Binding the helix and loop surface of a SnoaL-like domain-containing protein

This site on a SnoaL-like domain-containing protein sets proline rings and aliphatic side chains among aspartates, an arginine and small polar groups. A binder has to cover the nonpolar surface while accommodating neighbours that are costly to strip of water.

The target sequence: MRLHALSAFVLTSAVLMTGAPAFAQSHEALARTRIAAIAAGSVNTVLSAYAPDADLQWVGGPLDGHYDDPVELRDVWSRFADLGPLSANIAAMTIAENPAGATVTVDVTFEGKQAIPVRYVLLYRAGLLVDEIWQVNPPHAH

The starting design, a minibinder of 69 residues: MSPDVKAALRELAEKYKELKRGEGGAFTPEERAAVAKIIVDEVFKAFNMKDDKDLKQTLQNYVRALLAQ

The predicted pose of the binder on its target:
Amino acid sequence: MRLHALSAFVLTSAVLMTGAPAFAQSHEALARTRIAAIAAGSVNTVLSAYAPDADLQWVGGPLDGHYDDPVELRDVWSRFADLGPLSANIAAMTIAENPAGATVTVDVTFEGKQAIPVRYVLLYRAGLLVDEIWQVNPPHAH
Amino acid sequence: MSPDVKAALRELAEKYKELKRGEGGAFTPEERAAVAKIIVDEVFKAFNMKDDKDLKQTLQNYVRALLAQ
Repeated sequence: MRLHALSAFVLTSAVLMTGAPAFAQSHEALARTRIAAIAAGSVNTVLSAYAPDADLQWVGGPLDGHYDDPVELRDVWSRFADLGPLSANIAAMTIAENPAGATVTVDVTFEGKQAIPVRYVLLYRAGLLVDEIWQVNPPHAH
Repeated sequence: MSPDVKAALRELAEKYKELKRGEGGAFTPEERAAVAKIIVDEVFKAFNMKDDKDLKQTLQNYVRALLAQ
């Protein structure tokens, strides 16, 4: 059987090829997909990225608060999605990662009737979002 | 969500994971989605919860994440 004959030759390579790497997205791709889903108001897509005990700190504006329950998270993202579809303009993205996980920091502006500038910090573990900080930024600072 | 509902979802997710481990494998993403729907439907019935499609989807997402741990 050709697949079994490859096991010894490719124990180091074929196991890696049949393992997780073929299914994993980079942390950059995960963050961009999430930001696009947020801008589109695709709440189920936004929620699907969460680890079970995920935590959101929303800092500033009418939605200011701490959301750490699946029902609360649905509610806050549904309320944000009620603004209608937005466009997202990413000004900067910084990724720090190691084998234990990754932190992605994004300077993004969501644009609709008004602009909502956000510093968005995402903590990933095992490809799932475990914590996030949504810092609403003022339009200008001195 | 109610602490009793959350506990039931977690308990059922753990029981299904134990059954899957007894079969010698791990859930595929498709299996996790199917099992999550079963678990949420069982909890809705057990707690006499109103049919709320958005809530069901939310809890299915939560249970899918539990099954992946």

The structures and all changes in binding described here come from prediction, not measurement. Residues belong to the binder unless marked as the target's.

Helix 3 supplies most of the starting interface. T58 lies against target P70 and R74, Y62 spans target P52 and P70, and A65 meets target A51 and P52. L66 and the terminal Q69 also cover target P52. From helix 1, R10 forms a salt bridge with target D53, while M1 rests on target P70 and makes a backbone hydrogen bond to target D69.

1. D54N, Q57S and Y62L together score below the starting design. D54 and Q57 only graze target R74 and N44, respectively, whereas Y62 covers both prolines. Aromatic rings stack well on proline, so losing the tyrosine is a plausible cause, but the variant cannot be placed reliably on the target.

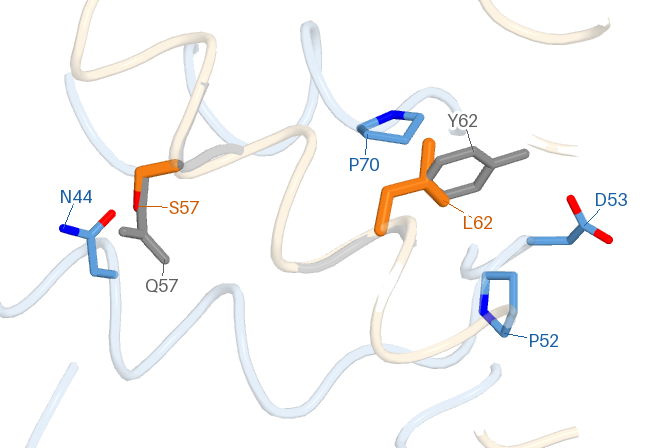
Y62L and Q57S overlaid on the earlier pose near target N44, P52 and P70, with old side chains gray, new ones orange and target residues blue. Throughout, dashed lines are the polar contacts of just the one model drawn; the text goes by what most predictions agree on, which may be fewer bonds.

2. The pair L59W and A65V is predicted to be damaging. Both enlarge helix 3 residues, one at the fringe of target V71 and the other against target A51 and P52. Crowding or valine's poorer helix propensity could be responsible, though the new binding geometry is uncertain.

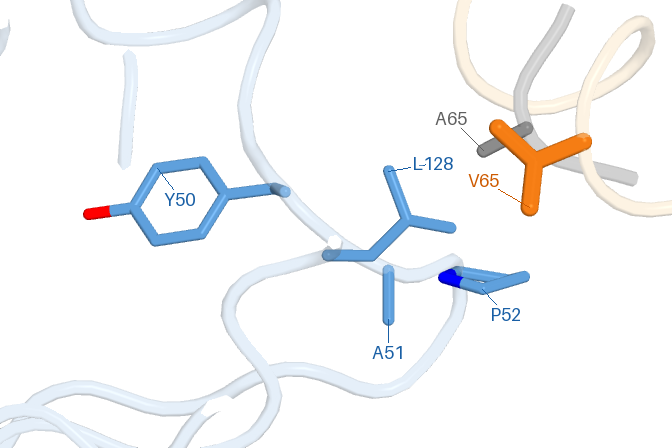
A65V beside target Y50, A51, P52 and L128.

3. With M1Q, Q57Y and T58D, predicted binding is reduced. M1 and T58 both lean on target P70, and more polar replacements may suit that ring poorly. Aspartate could in principle pair with target R74, and tyrosine reach target N44, but no dependable structure supports either idea.

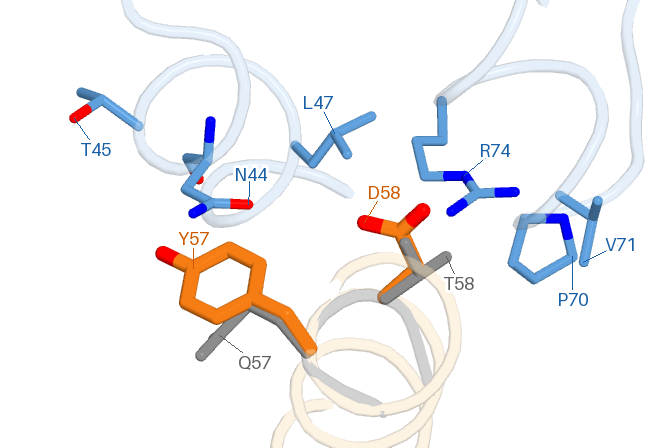
T58D and Q57Y superimposed on the earlier pose, with target N44, P70, V71 and R74.

4. The variant carrying Q57E, Y62F and L66K is inferior by the score. Phenylalanine keeps the ring that meets the prolines, but lysine puts a charge where leucine covers target P52. That mismatch is one candidate, inseparable here from the other mutations, and the resulting contacts are unresolved.

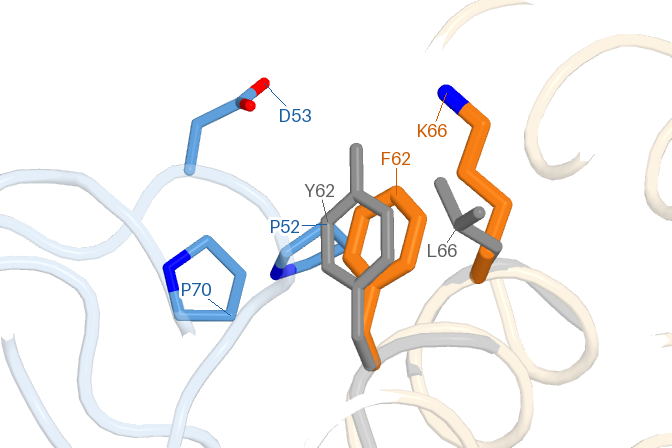
Y62F and L66K set on the earlier pose beside target P52, D53 and P70.

5. Combining M1E, R10L and L55Q reduces predicted binding. Leucine cannot replace the salt bridge from R10 to target D53, and glutamate at position 1 may repel target D69. L55 has only a marginal contact with target V71 to lose. Without a reliable complex these remain inferences, and the starting design is still the current lead.

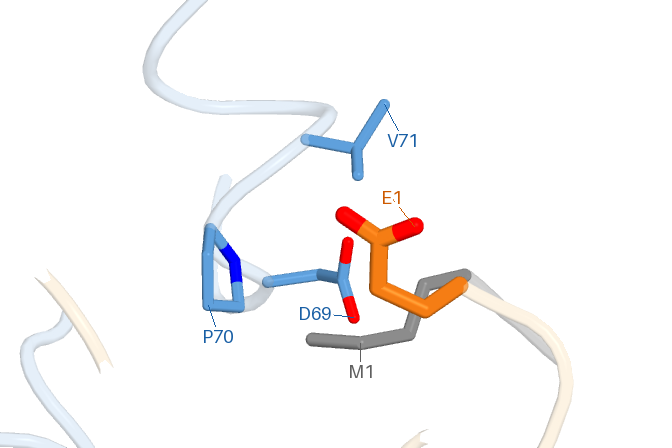
M1E overlaid on the earlier pose near target D69, P70 and V71.

6. Combining K53E, K56R and Q60R improves predicted binding. None of these helix 3 positions holds a persistent contact with the target before or after, so direct contacts do not explain the gain. All three mutations are carried forward in the current lead.

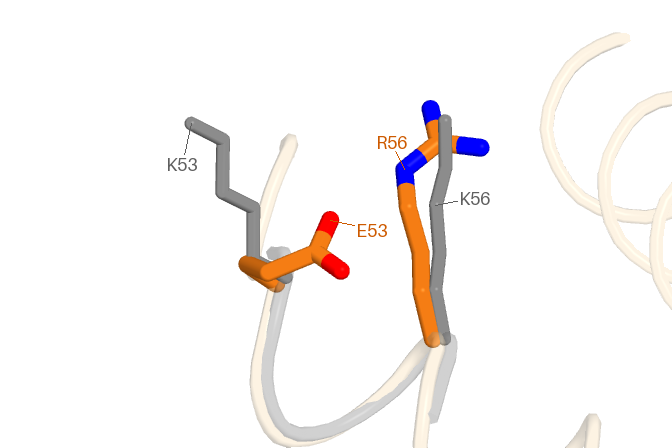
K53E and K56R, with no target residue near enough to draw.

7. L55Y with Y62K scores far below the current lead. L55 only skims target V71 and R74, but Y62K exchanges the ring over target P52 and P70 for a flexible, charged chain. As in step 1, the binder has no trustworthy placement, and loss of the aromatic face is a likely contributor.

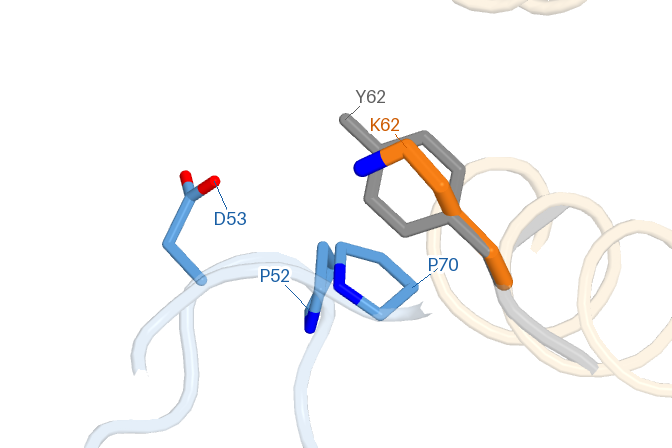
Y62K superimposed on the earlier pose at target P52, D53 and P70.

8. The mutations M1Q, K6Y and Q57I are predicted to be severely damaging. In the current lead, Q57 touches and hydrogen-bonds to target N44, and K6 lies at the edge of target D53 and D69. The variant gives up that amide, that positive charge and the methionine on target P70. Any of these may matter, as its own contacts are uncertain.

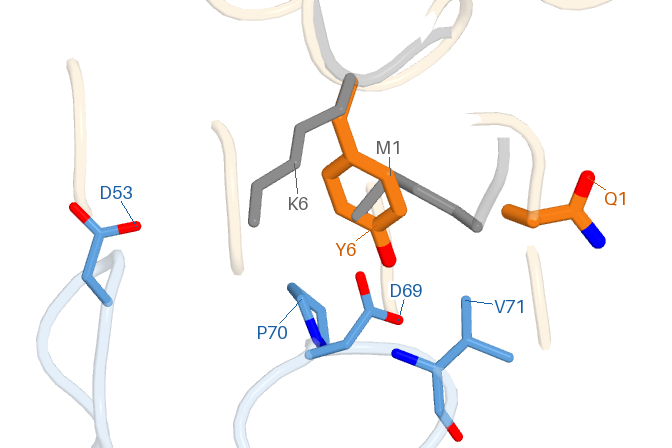
K6Y and M1Q set on the earlier pose, with target D53, D69, P70 and V71.

9. P3K, R10K and L59F give a design that is inferior by the score. K10 preserves the salt bridge to target D53, F59 just reaches target V71, and position 3 stays off the interface. The contacts offer no clear reason for the decline.

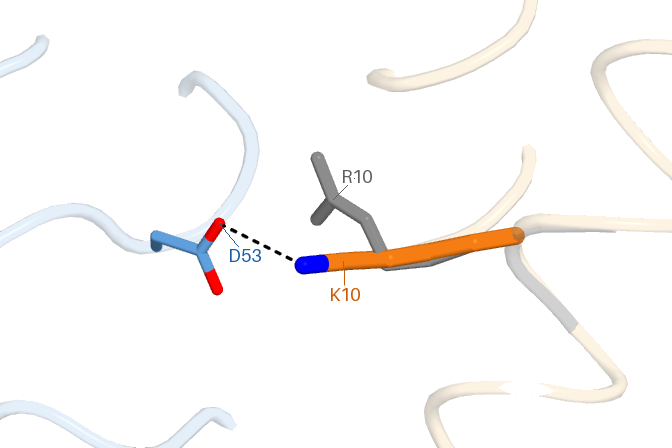
R10K at target D53, with the old binder overlaid on the new pose.

10. With M1K, K6Y and N61H, predicted binding is greatly reduced. N61 lies against target S48, but where histidine would sit is unclear because the complex is poorly defined. As in step 8, M1 and K6 are both replaced, which suggests that their approach to target D69 and P70 is sensitive to change.

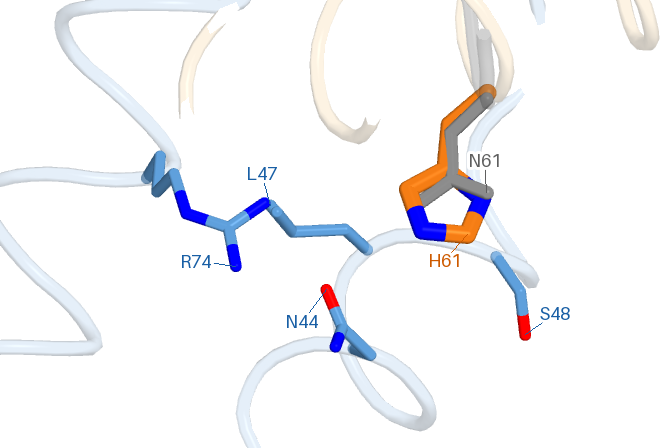
N61H among target N44, L47, S48 and R74.

11. P3K paired with A34E scores below the current lead. Neither original residue steadily engages the target, and the variant's position is unsettled, leaving the loss unexplained. P3K also appears in step 9, so proline may help start helix 1, though this mutation is never tested alone.

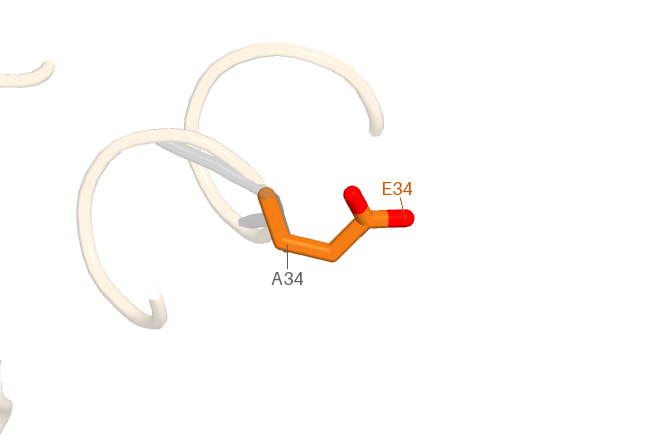
A34E superimposed on the earlier pose, with no target residue in drawing range.

12. A26R paired with N61F scores far above the current lead. Loop position 26 makes no lasting contact in either form. Where N61 meets only target S48, F61 spreads across target N44, L47 and S48. The binder shifts, and Q57 no longer rests on target N44. The broad ring probably drives the gain by burying more of this target helix, although its effect is not isolated. Both mutations join the current lead.

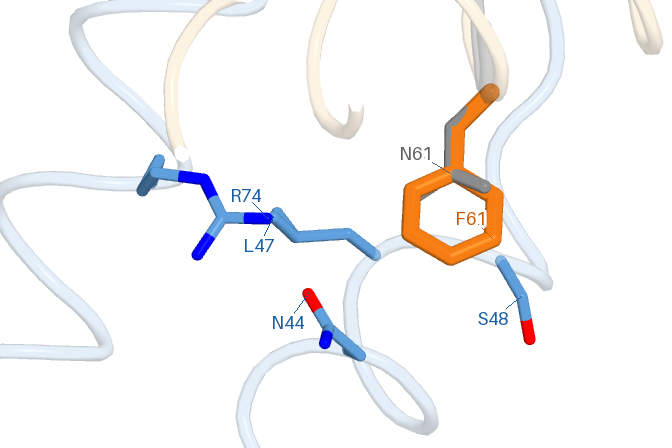
N61F with target N44, L47, S48 and R74, the old binder overlaid on the new pose.

13. Q57F and F61L are jointly predicted to be very damaging. L61 keeps target L47 and S48 but gives up target N44, which F57 now covers. D54 also loses a backbone hydrogen bond to target R74. Sharing the patch between two hydrophobic residues appears to be a poor substitute for the ring at 61.

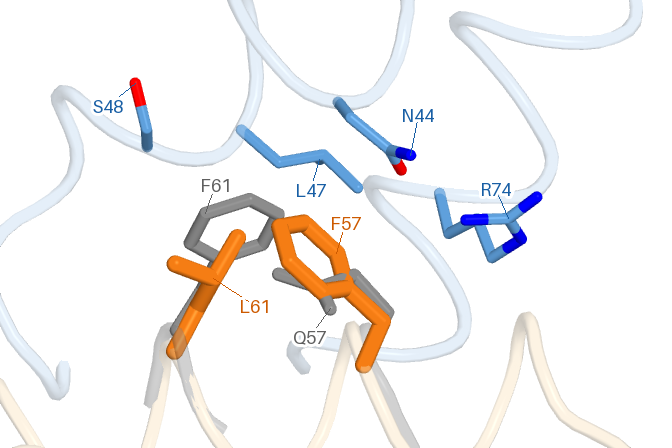
F61L and Q57F beside target N44, L47, S48 and R74.

14. D4E, K45E and L59F leave predicted binding essentially unchanged. Positions 4 and 45 stay out of steady contact, and F59 brushes target V71. As the binder moves, E42 gains a salt bridge to target R2 while T58 loses its packing against target R74, changes that may offset each other. The mutations are not kept.

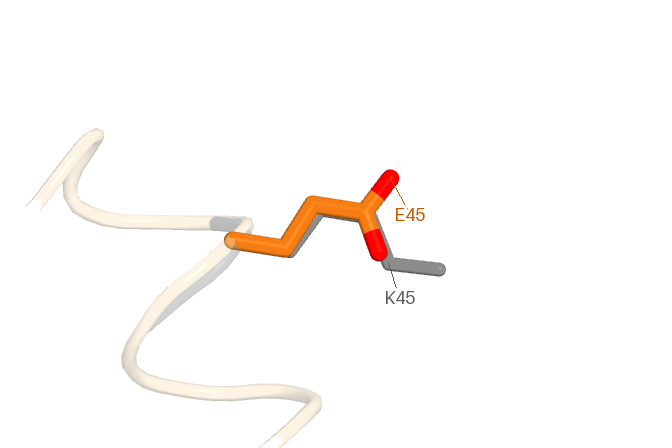
K45E, with the old binder set on the new pose and no target residue close enough to show.

15. V35F and F47Y are predicted to be tolerated, with no clear gain. The pose shifts, but neither helix 2 position engages the target consistently before or after, which may be why the extra bulk matters little. The current lead stands.

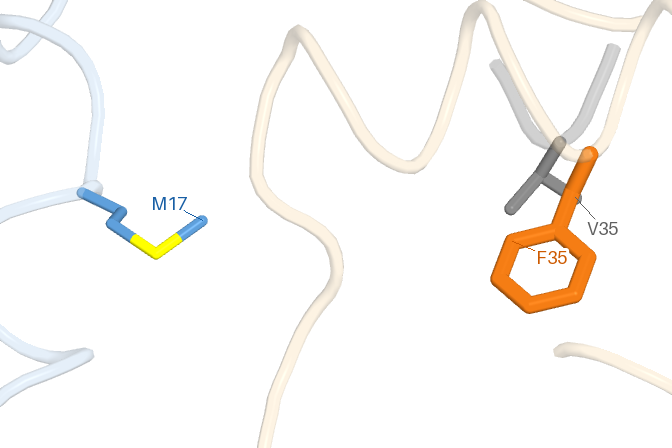
V35F shown with target M17.

16. The set V43I, F61H and A68I is far inferior by the score. Yet H61 retains target N44, L47 and S48 and adds a hydrogen bond to that asparagine. In the shifted pose I68 settles onto target L128 and A34 onto target F9, while position 43 remains uninvolved. These added contacts do not explain the loss. One possibility, consistent with step 10, is that burying polar histidine costs more than its hydrogen bond repays.

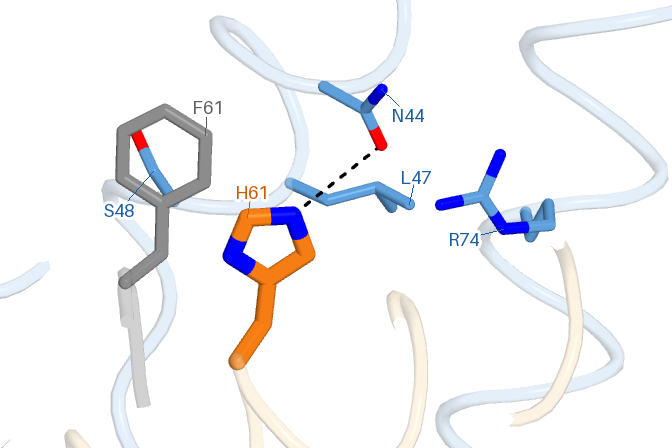
F61H among target N44, L47, S48 and R74.

17. L19S, E31F and F47Y reduce predicted binding. None of these positions has a stable target contact in either design, although the binder moves. F47Y is part of the tolerated pair in step 15, so suspicion falls on an indirect effect of L19S or E31F.

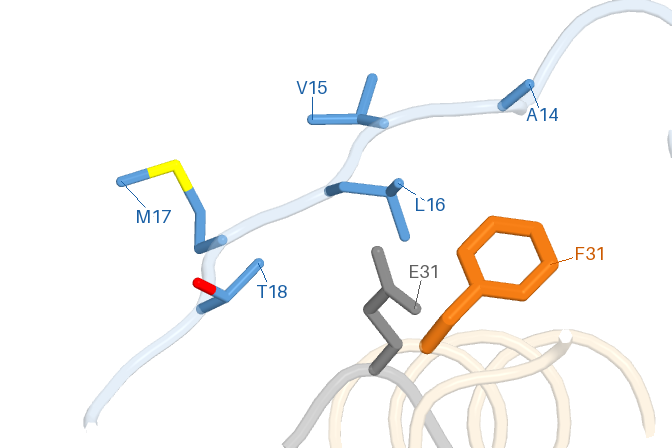
E31F shown with target A14, V15, L16, M17 and T18.

18. E30K with D54N is predicted to be damaging. Position 30 stays off the interface. In a shifted pose, N54 keeps the packing and backbone hydrogen bond with target R74, but the neutral amide cannot keep the salt bridge. The lost charge pair is the likeliest cause, and D54N also features in the decline at step 1.

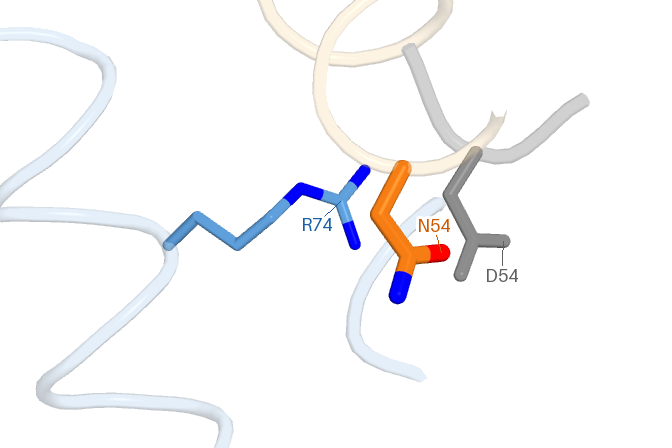
D54N beside target R74.

The best design overall comes from step 12 and carries A26R, K53E, K56R, Q60R and N61F. It scores far above the start, and its interface is predicted with confidence.

Its sequence: MSPDVKAALRELAEKYKELKRGEGGRFTPEERAAVAKIIVDEVFKAFNMKDDEDLRQTLRFYVRALLAQ

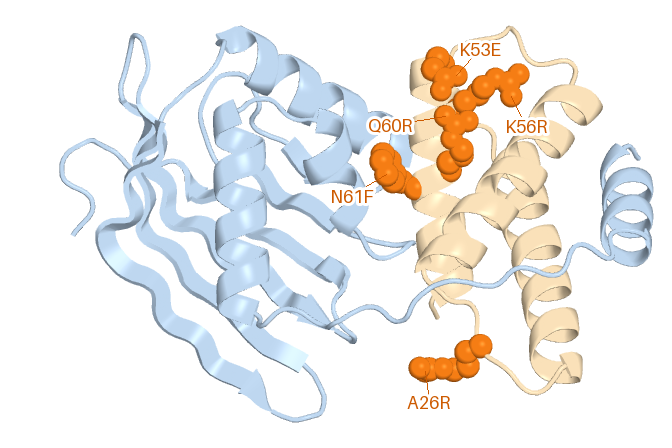
The final complex, with the target pale blue, the binder pale orange and side chains that differ from the start as orange spheres.

The predictions favor an interface built on helix 3, with phenylalanine at 61 across target N44, L47 and S48 and tyrosine at 62 over target P52 and P70. Small A65 and nonpolar L66 join Q69 around target P52, while M1 and T58 cover target P70 and T58 hydrogen-bonds to target R74. Complementary charges border this core: K6 pairs with target D69, R10 with target D53, and D54 with target R74. L12 and E42 also meet target L6, and Y16 meets target V10, though no step mutates them.

Because the mutations come in groups, individual preferences remain inferences. On that basis, the predictions favor keeping both aromatic rings and the bordering charges, and avoiding leucine or histidine at 61, leucine or lysine at 62, polar replacements for M1 or L66, and a neutral amide at 54.